# Mutating a minibinder against a Roseivirga STAS/SEC14 protein

Our target was a STAS/SEC14 domain-containing protein from Roseivirga.

Target sequence: MNIEVDFEERLNIVSGRISGELTREIAKHYFTEVGEIAASQSCNRVLTDVRDADINVTQDDMRTLAKELVQIGLSSSYRRAIVLREDVSVYKEWENHCFTAGHKNLRLFVDCDVAKEWLSGH

Starting binder: DSEEEKRFLRIALDLILFAIYDYEKGRNNFFIYLYQAYVYLKKLRENGKISDETYKAFIPLMKILLLMAMFADEGIVPMTEEEFEEFLKKNQ

Co-folded model of the target and the binder:
Amino acid sequence: MNIEVDFEERLNIVSGRISGELTREIAKHYFTEVGEIAASQSCNRVLTDVRDADINVTQDDMRTLAKELVQIGLSSSYRRAIVLREDVSVYKEWENHCFTAGHKNLRLFVDCDVAKEWLSGH
Amino acid sequence: DSEEEKRFLRIALDLILFAIYDYEKGRNNFFIYLYQAYVYLKKLRENGKISDETYKAFIPLMKILLLMAMFADEGIVPMTEEEFEEFLKKNQ
């Protein structure tokens, strides 16, 4: 398990990466770190690269975590992109739970450059 | 590798299915998923991973989905591939 969160000044995005097992607890820790860096940089654009993650969460985990995101530090207005390679349906379910919880600016991508392009636009 | 190519085409299909799902939910997300499917298939063609014939088989499906999503009173209007790409870019 490895979590990396940085701020990319050139693009003005918070850039995160999760590798290895991705559980509810690991996701919560990751989002906490993202929220801290986003707040410190006054940045509301987040890239999350999960291409090397092995996601292992239940539907109830996703539902609960999505409801907690604002409390954790991720405003529902944040523009967020997830770059994925596998487990496409699981990440689509996560997007849906986020939508239900009011986080409607989350999109899934299979190409990092397309994700960064989207984050930079509107 | 034939199995790798099947995986790539499955990803494109999943993006199209995302667009359909979001359309049914009344979300305007479907544009970004159609755009991604288009860009991904275009890259696969450019890299020799799928034939031009295979690439062009997906284009009519994506155009039909776009027209269904628009609900325009106007009839179906033929569009070039370039017009299709520009429309998807504008509506991300």
């Amino acid at each position: 398990m490895n979590i990396e969160v940085d701020f990319e000044e050139r693009l003005n995005i918070v850039s995160g990466r999760i590798s290895g097992e991705l559980t509810r607890e690991i996701a919560k820790h990751y989002f906490t770190e993202v929220g801290e860096i986003a707040a410190s940089q006054s940045c509301n654009r987040v890239l999350t690269d999960v291409r090397d993650a092995d996601i292992n969460v239940t539907q109830d985990d996703m539902r609960t975590l999505a409801k907690e995101l604002v409390q954790i530090g991720l405003s529902s207005s944040y523009r967020r992109a997830i770059v994925l390679r596998e487990d496409v349906s699981v990440y689509k379910e996560w997007e849906n739970h986020c939508f239900t919880a009011g986080h409607k600016n989350l999109r899934l991508f299979v190409d990092c450059d397309v994700a960064k392009e989207w984050l930079s636009g509107h | 590798d034939s199995e790798e190519e099947k995986r790539f085409l499955r990803i494109a299909l999943d993006l199209i299915l995302f667009a359909i799902y979001d359309y049914e939910k009344g979300r305007n997300n479907f544009f970004i998923y159609l755009y991604q499917a288009y860009v991904y298939l275009k890259k696969l063609r450019e890299n020799g991973k799928i034939s031009d014939e295979t690439y062009k088989a997906f284009i009519p499906l994506m155009k039909i989905l776009l027209l269904m999503a628009m609900f325009a009173d106007e009839g179906i209007v033929p569009m070039t591939e370039e017009e299709f790409e520009e429309f998807l870019k504008k509506n991300q």

Every structure and binding change here was predicted by computer, with nothing measured at the bench.

## Round 1: F18H/V39I/Y40F/E74P

Applied to the starting design, F18H/V39I/Y40F/E74P favored predicted binding, giving us a new running best. The binder's Phe18 had rested against target Val88, Lys92 and Leu108; the smaller histidine let go of Leu108. Binder position 39 still grazed target Val114, position 40 stayed on target Val110, and Pro74 sat in a loop without a steady partner.

Elsewhere, binder Arg7 gained a salt bridge to target Glu86, binder Ile11 shifted from target Val110 to Glu86, and binder Tyr21 lost its hydrogen bond to target Asn96. The new charge pair may have helped, but no single mutation could take the credit.

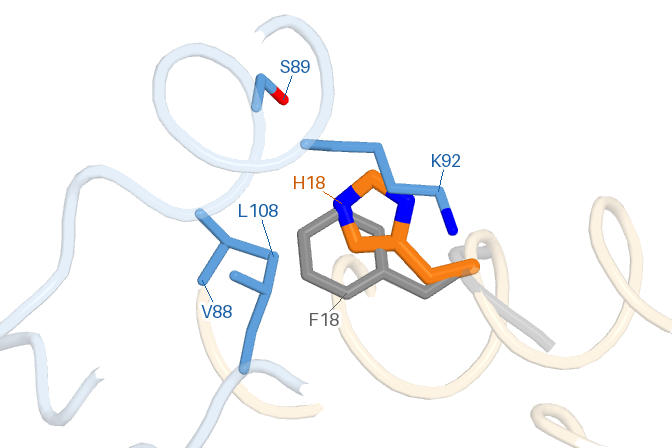
Here is F18H, old side chain gray and new one orange, with target Val88, Ser89, Lys92 and Leu108 in blue. In every panel, a dashed line is a polar contact in that particular model; a bond that most other predictions lack is treated as absent in the text.

## Round 2: I11M/D22G/Y33F/K43L

With I11M/D22G/Y33F/K43L in place, the binder was predicted to fall far short of the running best. It could not be placed reliably, leaving only the old contacts as clues. Binder Asp22 and Lys43 had formed salt bridges with target Lys92 and Asp111, and binder Tyr33 had hydrogen-bonded to target Glu95. Removing those charges and that hydroxyl plausibly did the damage.

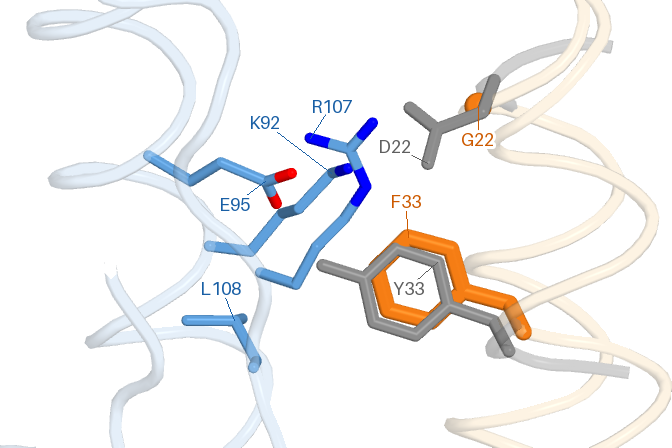
Y33F and D22G are overlaid on the earlier pose, beside target Lys92, Glu95, Arg107 and Leu108.

## Round 3: I11Q/H18F/Y21R/N28G

The short version for I11Q/H18F/Y21R/N28G: worse predicted binding. Binder Phe18 regained target Leu108, but binder Arg21 only brushed target Lys92, where tyrosine had lain against both Lys92 and Asn96. Binder position 11 moved from target Glu86 to Val110, and binder Arg7 lost its salt bridge. Those losses may have outweighed the recovered contact.

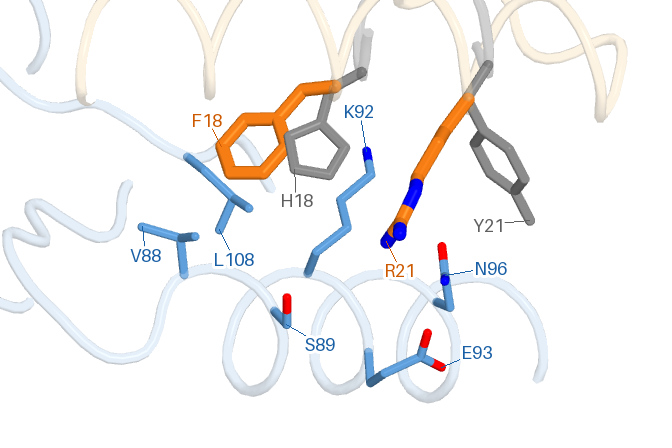
H18F and Y21R appear with target Val88, Lys92, Asn96 and Leu108.

## Round 4: I11Y/R27Y/Y35W/K43A

The I11Y/R27Y/Y35W/K43A change seemed to hurt predicted binding badly, and no trustworthy arrangement emerged. Bulky rings replaced binder side chains that had met target Glu86, Phe99 and Val114, while alanine removed the charge facing target Asp111. Crowding and a lost salt bridge were both possible causes.

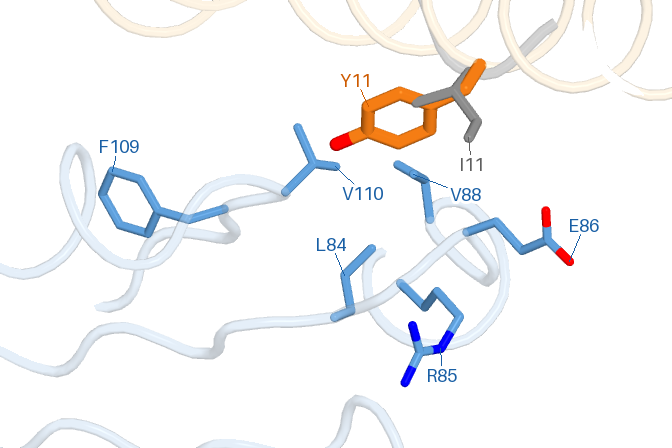
I11Y is superimposed on the earlier pose, near target Arg85, Glu86, Val88 and Val110.

## Round 5: R7K/L15R/K43R/Q92G

Applied to the running best, R7K/L15R/K43R/Q92G strongly disfavored modelled binding and left the binder's placement uncertain. Binder positions 7 and 43 stayed positive, and its Gln92 had only skimmed target Trp118. That made L15R the natural suspect, since it put a charge where leucine had met the target's hydrophobic Val110, though it was never tested alone.

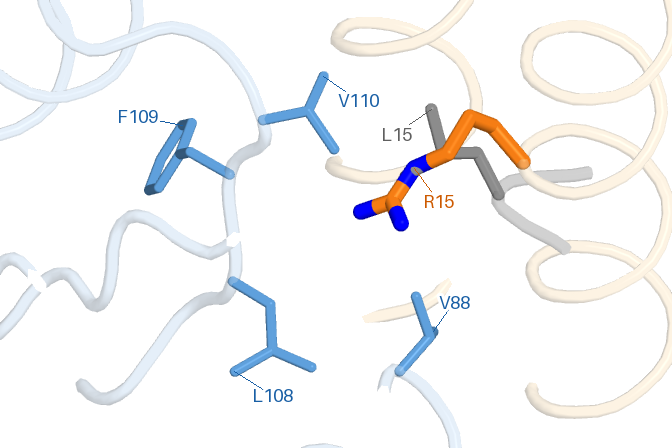
L15R is shown with target Val88, Leu108, Phe109 and Val110.

## Round 6: E24L

With E24L in place, the binder roughly matched the running best in the prediction, and the mutation was not kept. Neither glutamate nor leucine at this spot on the binder's first helix held a steady target contact, which probably explained the indifference.

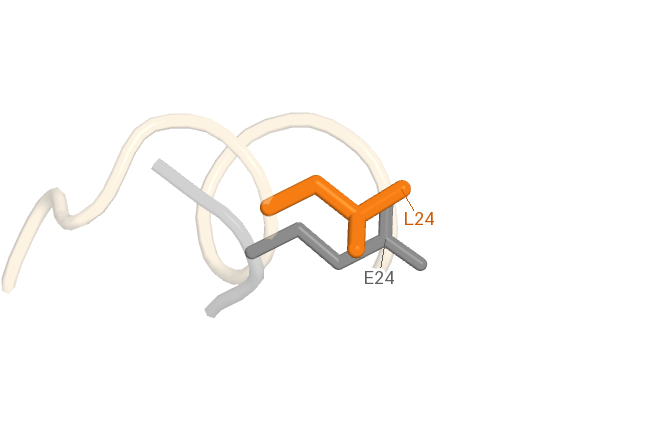
E24L is shown with no target residue close enough to draw.

## Round 7: F31P

The short version for F31P: better predicted binding, and a new running best. Neither the binder's Phe31 nor its replacement steadily touched the target, so contacts did not explain the gain. Proline often suits the first turn of a helix, and may have steadied the start of the binder's second helix.

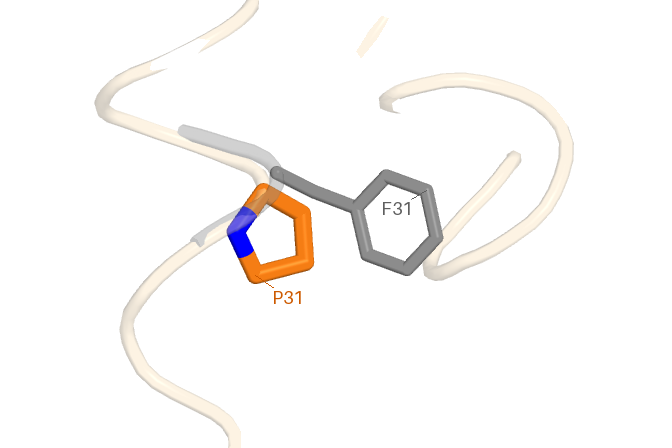
F31P appears without any target residue in drawing range.

## Round 8: N29S

The N29S change seemed to do essentially nothing to predicted binding, and was left behind. Like asparagine, binder Ser29 leaned on target Arg107, but the shorter side chain lost the hydrogen bond to target Glu95. Meanwhile, binder His18 gained one to target Lys92. Perhaps these balanced, or the original bond mattered little.

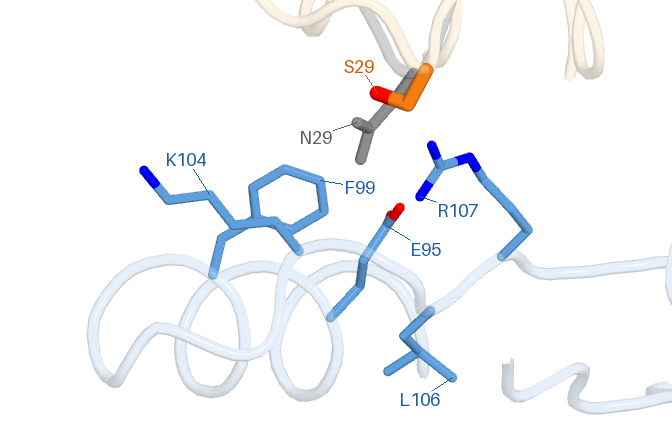
N29S is seen with target Glu95, Phe99 and Arg107.

## Round 9: H18K/R27M/I32N/F40K

Applied to the running best, H18K/R27M/I32N/F40K heavily disfavored computed binding, with no dependable complex to inspect. Binder Ile32 had nestled against target Arg107, Phe109 and Trp118, and binder Phe40 against target Val110. Polar replacements probably suited that largely greasy surface poorly, and binder Lys18 may have repelled target Lys92.

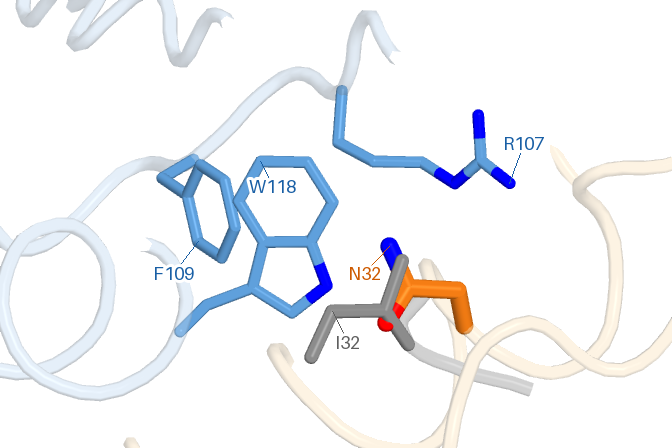
I32N is drawn beside target Arg107, Phe109 and Trp118.

## Round 10: R27F/N29D/I39K/K43Q

With R27F/N29D/I39K/K43Q in place, the binder was predicted to underperform the running best by a wide margin. Binder Asp29 set a negative charge beside target Glu95, where asparagine had offered a hydrogen bond. Binder Phe27 kept target Phe99 but lost the bond to Asn96, and binder Gln43 gave up the salt bridge to target Asp111. Poorer polar matching was a reasonable explanation.

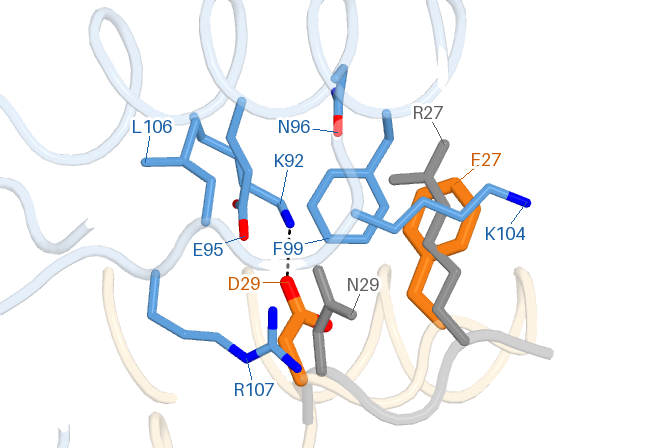
N29D and R27F appear with target Glu95, Asn96, Phe99 and Arg107.

## Round 11: R7Y/I32L/Y33V/P78G

The short version for R7Y/I32L/Y33V/P78G: far worse expected binding, and no reliable docking position. Binder Tyr33 had hydrogen-bonded to target Glu95 and the backbone of target Leu108, and valine had neither its reach nor its hydroxyl. Removing binder Arg7's charge opposite target Glu86 may have added to the cost.

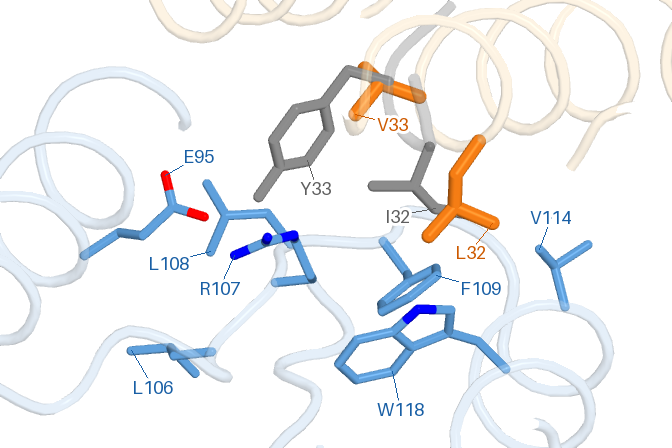
I32L and Y33V are shown among target Glu95, Arg107, Leu108, Phe109 and Trp118.

## Round 12: I16L

The I16L change seemed to hurt in the prediction. Neither side chain at this position in the binder's first helix made lasting contact with the target, so the interface offered no explanation. The different branching might have disturbed the binder's own packing.

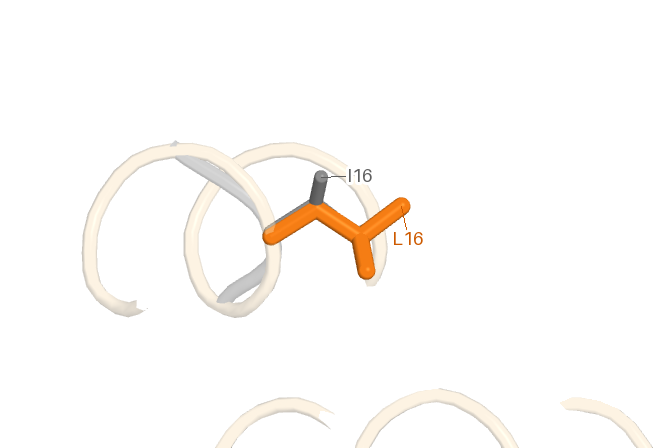
I16L is pictured with no target residue near enough to include.

## Round 13: R7L/D14E/R27E/I32T

Applied to the running best, R7L/D14E/R27E/I32T sharply disfavored predicted binding. Binder Thr32 still reached target Arg107 but no longer Phe109 or Trp118. Binder Leu7 touched target Glu86 without a salt bridge, binder Glu27 lost the hydrogen bond to target Asn96, and binder Glu14 stayed on target Val88. Both hydrophobic and polar losses could have contributed.

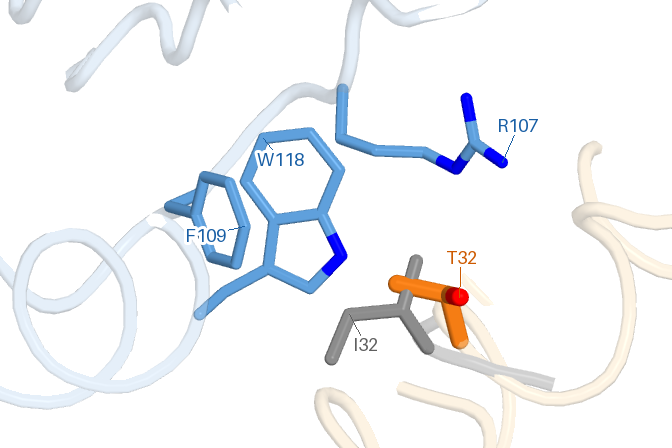
I32T appears alongside target Arg107, Phe109 and Trp118.

## Round 14: R27V/I32L/I39N/P78Y

With R27V/I32L/I39N/P78Y in place, the modelled binder trailed far behind the running best. Yet binder Leu32 kept isoleucine's partners, and binder Asn39 settled against target Val114. Binder Val27 lost the hydrogen bond to target Asn96, and position 78 lost a faint touch on target Glu117. Such modest changes did not fully explain so large a drop.

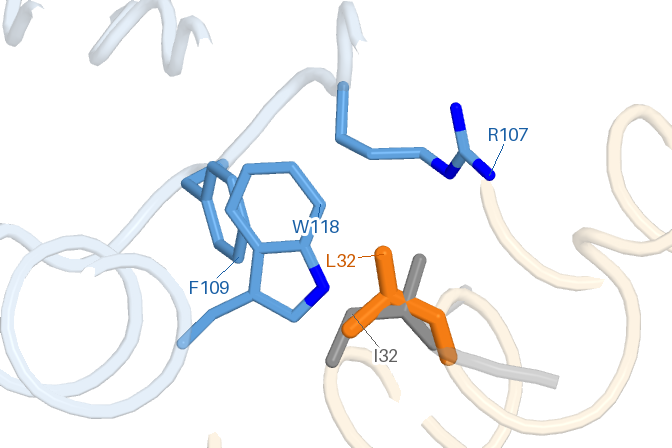
I32L is seen against target Arg107, Phe109 and Trp118.

## Round 15: L15V

The short version for L15V: worse computed binding. Binder Leu15 had sat against target Val110, whereas the shorter valine only grazed Val110 and Val88. Gains elsewhere, including a salt bridge from binder Lys43 to target Asp113, did not compensate. Together with round 5, this suggested that the position needed both reach and hydrophobicity.

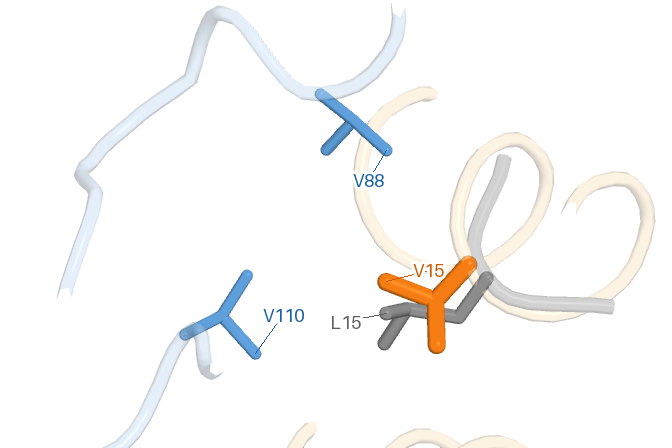
L15V is drawn with target Val88 and Val110.

## Round 16: R27K/I32L/Q36S/F40D

The R27K/I32L/Q36S/F40D change seemed to hurt predicted binding severely, leaving the bound geometry in doubt. Binder Gln36 had hydrogen-bonded to the backbone of target Leu108 and Val110, a span probably too long for serine. Binder Asp40 also put a charge where a ring had covered target Val110.

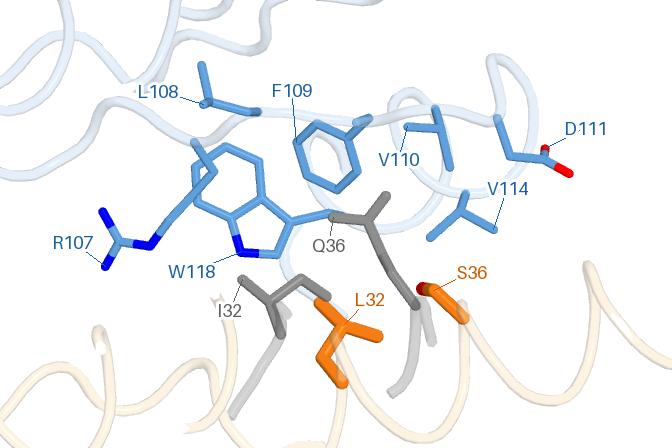
Q36S and I32L are laid over the earlier pose, with target Leu108, Phe109, Val110 and Trp118.

## Round 17: I11M/N28D/I32A/K43R

Applied to the running best, I11M/N28D/I32A/K43R greatly disfavored predicted binding. Binder Arg43 preserved the salt bridge to target Asp111, and binder Met11 traded target Glu86 for Arg85 and Val110. But binder Ala32 lost target Phe109 and Trp118, while hydrogen bonds from binder Asn29 to target Glu95 and from binder Gln36 to the target's Val110 backbone disappeared. The second helix may have become less well seated.

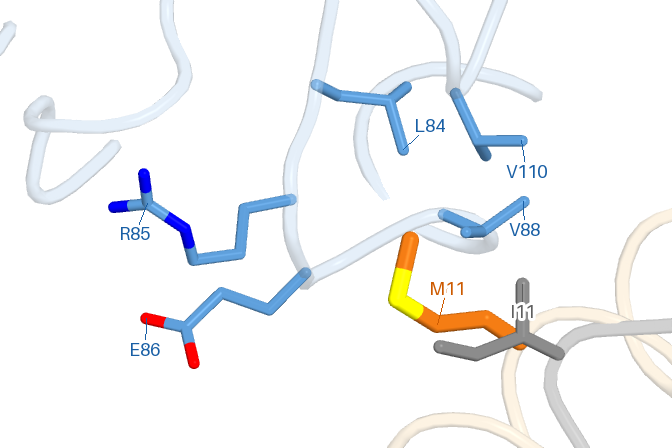
I11M is shown near target Arg85, Glu86, Val88 and Val110.

## The overall best

The best design came from round 7. It carried F18H/F31P/V39I/Y40F/E74P and was predicted to bind far better than the start, with a confidently modelled interface.

Final sequence: DSEEEKRFLRIALDLILHAIYDYEKGRNNFPIYLYQAYIFLKKLRENGKISDETYKAFIPLMKILLLMAMFADPGIVPMTEEEFEEFLKKNQ

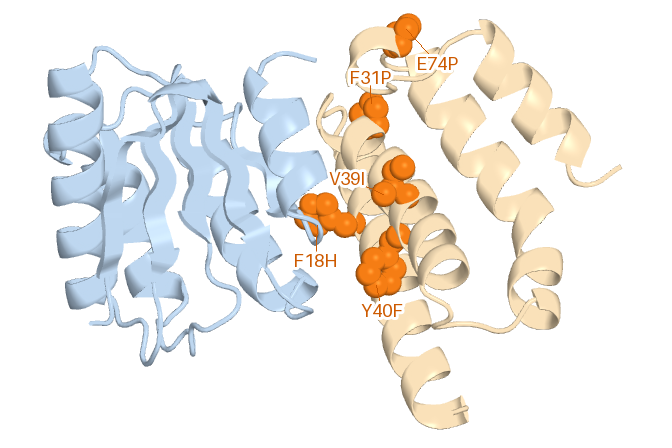
The whole final complex shows the target in pale blue and the binder in pale orange, with side chains that differ from the start as orange spheres.

## What this target wanted

So what did the predictions favor? First came hydrophobic cover: binder Leu15 and Phe40 on target Val110, Tyr35 on target Val114, and Ile32 against target Phe109 and Trp118. Alongside it, binder Tyr33 and Gln36 supplied long hydrogen-bonding side chains that reached the target's backbone around Leu108.

They also favored complementary charges, with binder Arg7, Asp22 and Lys43 facing target Glu86, Lys92 and Asp111, respectively. Binder His18 rested on target Lys92, and binder Arg27 linked target Asn96 and Phe99. Most of these positions changed only in groups, so their individual importance remained an inference.

Single mutations gave cleaner lessons: the predictions preferred Leu15, Ile16 and Pro31 in the binder, the latter two without steady target contact, and tolerated Leu24 and Ser29. They disfavored designs that shortened the hydrophobic contacts, put charges against target Val110, set an acid at binder position 29 beside target Glu95, or stripped away the salt bridges and backbone hydrogen bonds.